# Shaping a minibinder against an archaeal ATP-cone protein

The target is an ATP-cone domain-containing protein from a Methanomassiliicoccales archaeon, and the sequence used here may be just one domain of it. The site in question consists mostly of loops and strands, with both hydrophobic and charged side chains.

Target sequence: MTLLNKRTGTQEEFNKAKLEGSITRAGATEETAREIAPRIDPTTVNTTEEIRTRVVEELRKTDAVIAERYERTRNLAARKAVEAAIGMVGLHMETMKALGASPGDSIILEHRGNTHTLRAETASVEMREIHLHETDLEKLGATEGTRLATRRST

Starting binder, a helical minibinder of 94 residues: DELYRKRTDRLAKNPDYNAVLLRIKERAIAVGIDSANVTELRGKFIEEVLSSGGDAEDSESIKKLEEMFANDPELKALAKRFKELVEEEVKATQ

All structures here are computed, and every gain or loss in binding is a prediction that has not been measured. The starting design has no reliably modelled position on the target. Each trial changes the binder and is compared with the running best.

## Helix 3 and the edges of the site

Trial 1 makes S35G and T39S, both in helix 3. Predicted affinity is much higher, and this becomes the running best. The binder now has a defined pose, with G35 just grazing the target's T122 and A123. Binder S39 lies against the target's A123 and hydrogen-bonds to its E83 and the backbone of its S124. Both changes trim a side chain, which may let the helix approach more closely, but their effects cannot be separated.

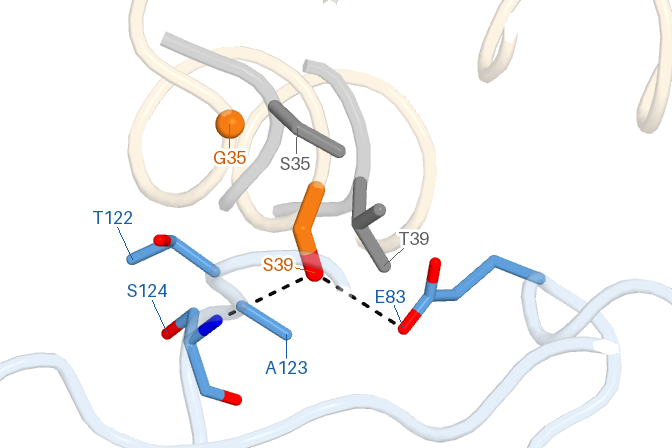
T39S and S35G near target E83, T122, A123 and S124, with the old binder laid onto the new pose, old side chains gray, new ones orange and target residues blue. Throughout, dashed lines are the polar contacts of just the one model drawn; the discussion ignores those that don't recur across predictions.

Trial 2 makes I29L in helix 2. The change is predicted to weaken binding, so isoleucine stays. Isoleucine rests on the target's P103 and G104, whereas leucine reaches only P103, and new packing between binder A36 and target T122 does not compensate. The two side chains are the same size, which suggests that the position of the branch matters.

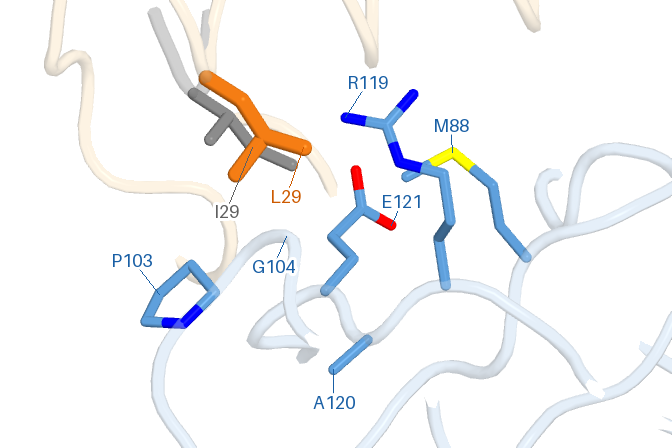
I29L beside target P103 and G104, with M88 and E121 nearby.

Trial 3 pairs A12V in helix 1 with G35Q in helix 3. Together they are expected to hurt badly and are dropped. Beforehand, the backbone of binder A12 hydrogen-bonds to target H133, and G35 skims target T122 and A123. Afterward, the binder cannot be placed with confidence. Added bulk at either close approach could be responsible.

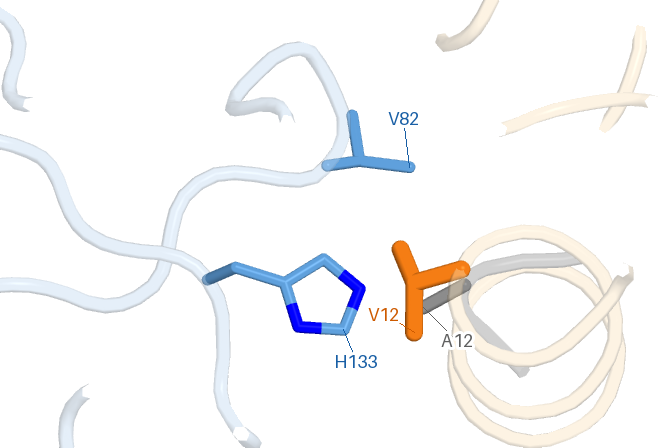
A12V near target V82 and H133.

Trial 4 makes E47K in helix 3. It is expected to enhance affinity and joins the running best. Neither side chain makes a lasting contact with the target. Elsewhere, binder D34 gains hydrogen bonds to target T122 but approaches the like-charged E121, while binder A36 and S39 lose their hydrogen bonds to target T122 and E83, respectively. These shifts do not explain the gain, though a more positive binder might suit the site's glutamates at a distance.

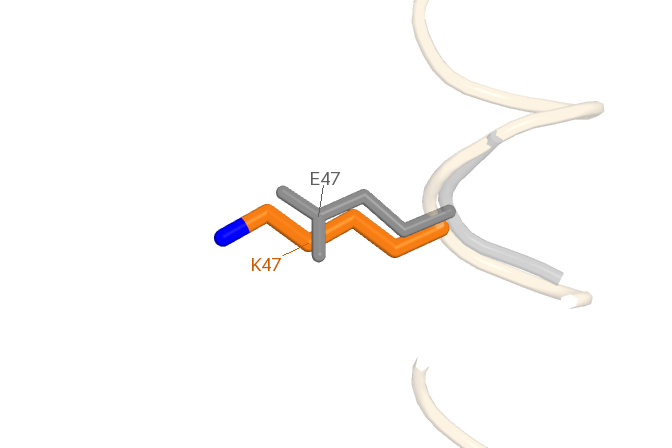
E47K, with no target residue close enough to draw.

## Contacts around the target's V82, I86 and P103

Trial 5 combines I29M in helix 2 with E40N in helix 3. The pair is computed to be strongly unfavorable and is discarded. Binder I29 sits on target P103 and E40 only brushes target S124, but the variant has no dependable pose. Flexible methionine may fit less well than isoleucine, although the loss of charge at binder position 40 could also contribute.

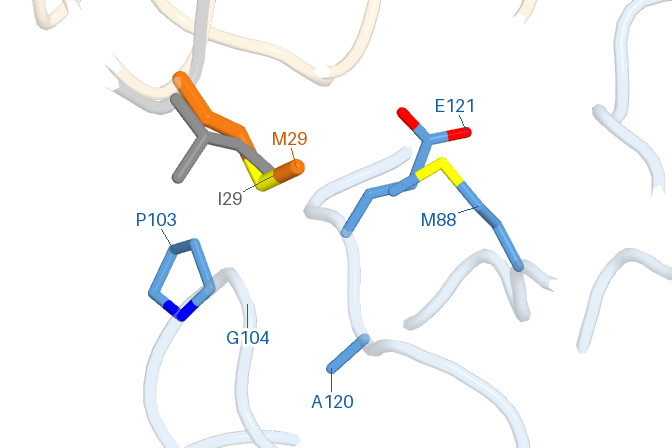
I29M near target M88, P103 and G104.

Trial 6 makes N18S in helix 2 and I46P in helix 3. Predicted affinity is far lower, and neither is kept. In the running best, binder N18 leans on target I86 and hydrogen-bonds to H133, while binder I46 covers target V82 and E83. No convincing pose remains. Serine may be too short to replace asparagine, and proline tends to disrupt helices.

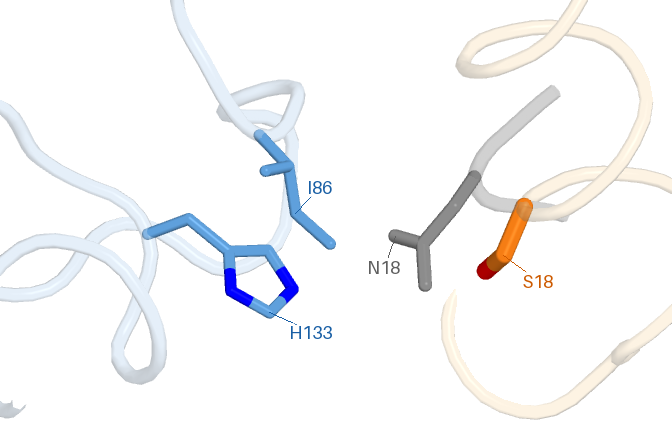
N18S beside target I86 and H133.

Trial 7 tries L11I in helix 1 together with I29L. This is predicted to weaken binding sharply, leaving the running best unchanged. Binder L11 and I29 normally meet target V82 and P103, respectively, but the variant's placement is uncertain. I29L was already unfavorable alone in an earlier design, and isoleucine's branch near the backbone may add a poor fit at position 11.

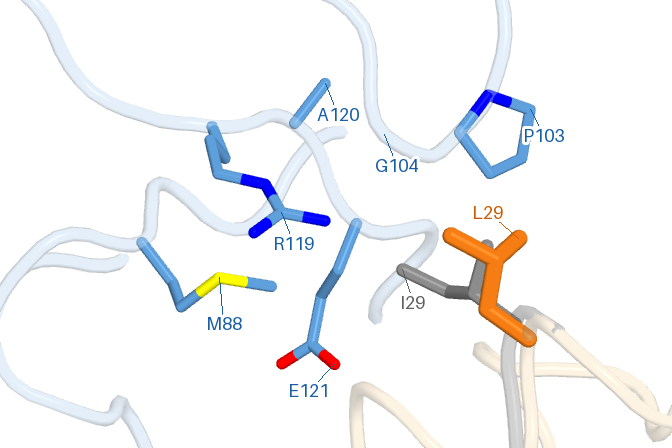
I29L near target P103, G104 and E121.

Trial 8 introduces I29Q and, in helix 3, R42K. They are expected to reduce affinity greatly and are set aside. Binder Q29 trades hydrophobic packing on target P103 for a hydrogen bond to its backbone. Binder K42 lies against target E83, giving up arginine's salt bridge to E121. Binder L22 also loses its hold on target A85 and M88. These losses seem to outweigh the gains, which include a salt bridge from binder D9 to target K80.

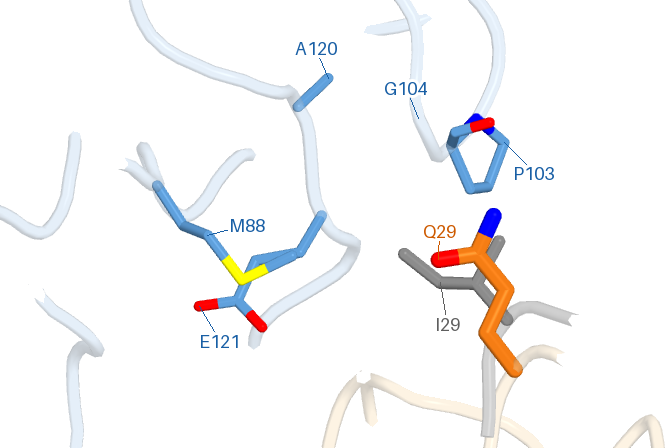
I29Q beside target P103 and G104.

Trial 9 tests I46P alone. It is computed to be highly unfavorable, so isoleucine is retained. The packing on target V82 and E83 gives way to a complex with no trustworthy pose. Proline lacks the backbone NH that a helix uses for hydrogen bonding, so it probably distorts helix 3 as well as removing hydrophobic surface. This change could account for trial 6 by itself, leaving the effect of N18S unknown.

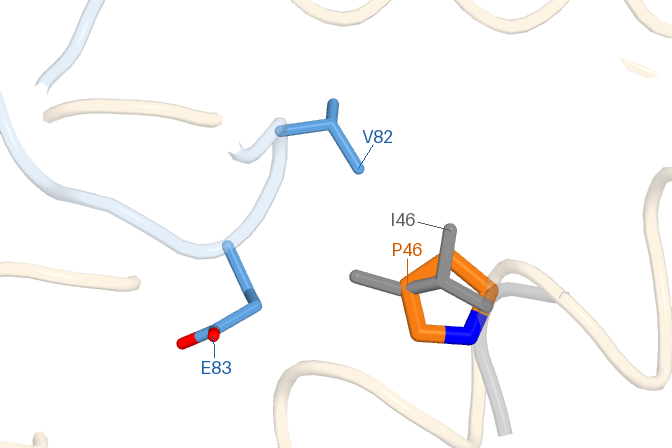
I46P near target V82 and E83, with the variant laid onto the earlier design's pose.

## Helix 2 along the target's V82–I86 loop

Trial 10 makes Y17W in helix 2 and G43K in helix 3. The pair is predicted to strengthen binding and is carried forward. Binder W17 keeps tyrosine's hydrogen bond to the backbone of target V82 and adds packing against that residue. Where G43 hardly reached target E83, K43 lies along it and hydrogen-bonds to the backbone of target S124. The hydrogen bonds that binder A36 and S39 lost in trial 4 return, and N18 gains one to the backbone of target I86, though binder L21 leaves target A85. Either larger side chain may help by filling spare room.

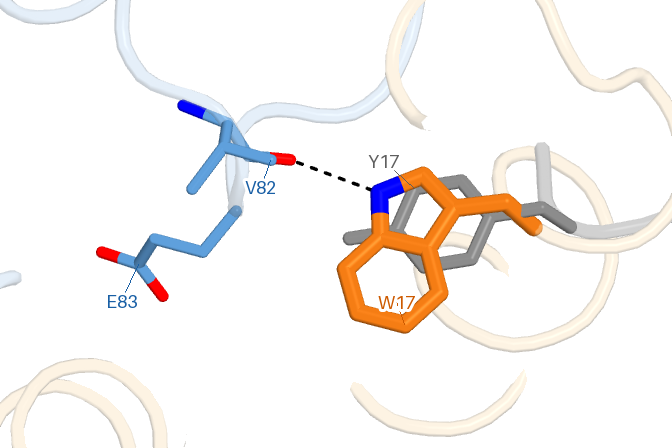
Y17W beside target V82 and E83.

Trial 11 combines N18L with A36E in helix 3. Predicted affinity is much lower, and both are dropped. Binder N18 hydrogen-bonds to the backbone of target I86, and binder A36 pairs backbone to backbone with target T122. The variant has no reliable pose. Leucine's side chain cannot form hydrogen bonds, and glutamate brings bulk and negative charge toward an acidic region, so either could be at fault.

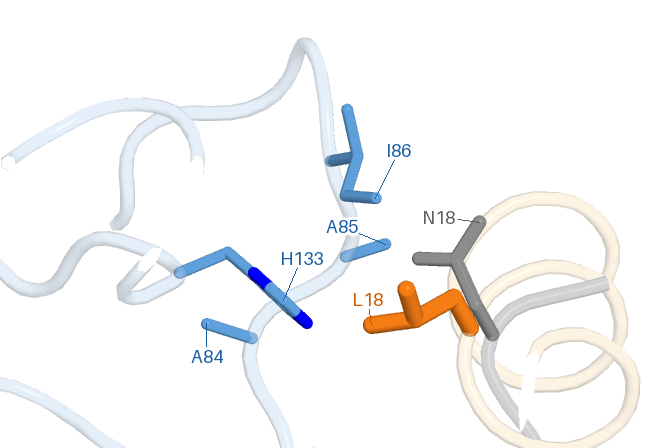
N18L near target A85, I86 and H133, with the variant laid onto the earlier design's pose.

Trial 12 makes N18M and K25R, both in helix 2. They are expected to hurt severely and are not adopted. Binder K25 forms salt bridges with target E83 and E121, hydrogen-bonds to the E83 backbone, and nestles against A84, A85 and M88. With the changes, the pose becomes uncertain. Arginine keeps the charge but may be too broad for this niche, while methionine removes the amide that N18 presents to target I86.

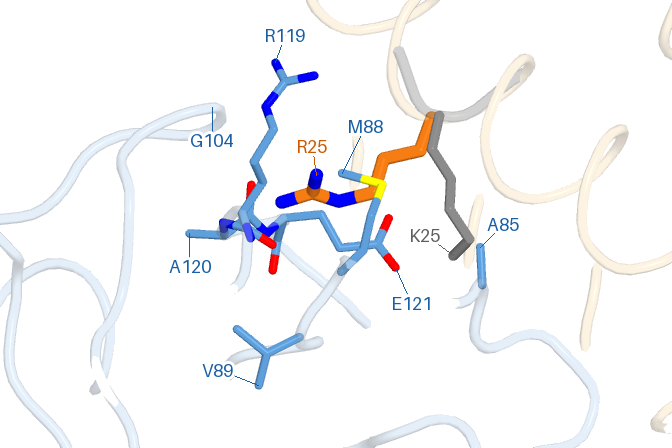
K25R near target A85, M88 and E121, with the variant laid onto the earlier design's pose.

## Helix 3 beside the target's E83 and S124

Trial 13 pairs G35V with R42K. The combination is predicted to weaken binding greatly, and the running best stands. Binder G35 lies close to target T122 and A123, and R42 now forms its salt bridge with target E83. The variant cannot be positioned confidently. Valine may crowd the target, or lysine may be a poor substitute for arginine's broad charged tip.

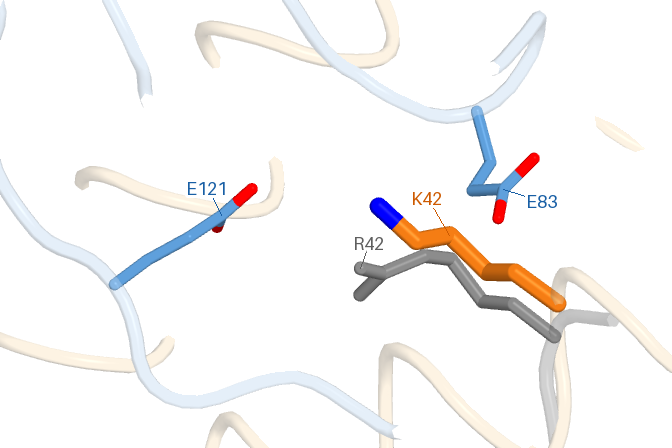
R42K near target E83 and E121.

Trial 14 makes W17Y and S39Y. These are expected to reduce affinity and are not kept. Binder Y17 retains tryptophan's contacts with target V82. Binder Y39 spreads across target E83, E121 and A123 to V125 and hydrogen-bonds to H131, but loses serine's hydrogen bonds to E83 and S124. Binder K25 and R42 both lose their salt bridges to target E83, and N18 its hydrogen bond to target I86. The ring appears to gain surface at the expense of this polar network.

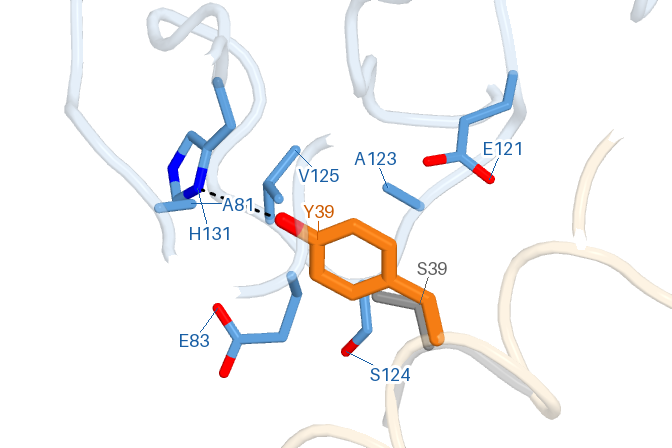
S39Y among target E83, E121, A123, S124, V125 and H131.

Trial 15 tests S39F alone. Predicted affinity is far lower, so serine stays. Phenylalanine covers target E83 and A123 to V125, but its ring cannot replace serine's hydrogen bonds. Binder K25 and R42 again lose their salt bridges to target E83, with R42 turning to E121. Both aromatic variants show this disruption, suggesting that a large ring here displaces the partners of E83.

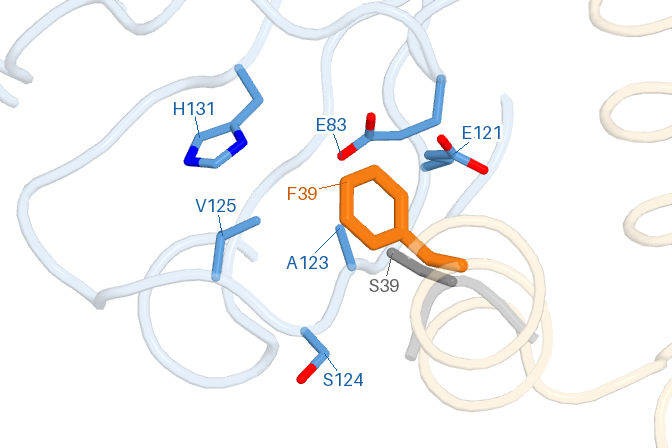
S39F beside target E83, A123, S124 and V125.

## The interface as a whole

The best design comes from trial 10 and carries Y17W, S35G, T39S, G43K and E47K. Its interface is modelled with confidence, and its predicted affinity is far higher than at the start.

Final binder: DELYRKRTDRLAKNPDWNAVLLRIKERAIAVGIDGANVSELRKKFIKEVLSSGGDAEDSESIKKLEEMFANDPELKALAKRFKELVEEEVKATQ

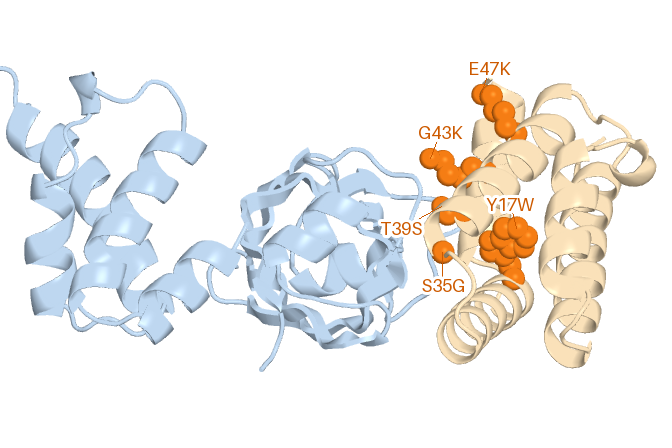
The whole final complex, with the target pale blue, the binder pale orange and the side chains that differ from the start as orange spheres.

The predictions favor a binder that surrounds the target's E83 with positive and small polar side chains: K25, R42, K43 and S39. Binder K25 also pairs with target E121, and binder E26 with target R119. Lysine is favored over glutamate at binder position 47, despite making no steady contact.

Around this polar center, the favored design covers target V82 with binder T8, L11, W17 and I46, target A85 and M88 with L22, and target P103 and G104 with I29. Binder N18 supplies an amide beside target I86. Small residues at binder positions 12, 35 and 36 appear to allow a close approach to target H133 and T122.

The clearest things to avoid, each computed to be unfavorable alone, are leucine at binder position 29, phenylalanine at 39 and proline at 46. Replacing N18, swapping lysine and arginine at 25 or 42, and enlarging 12, 35 or 36 are also disfavored, but only in paired changes, so those cautions are less certain.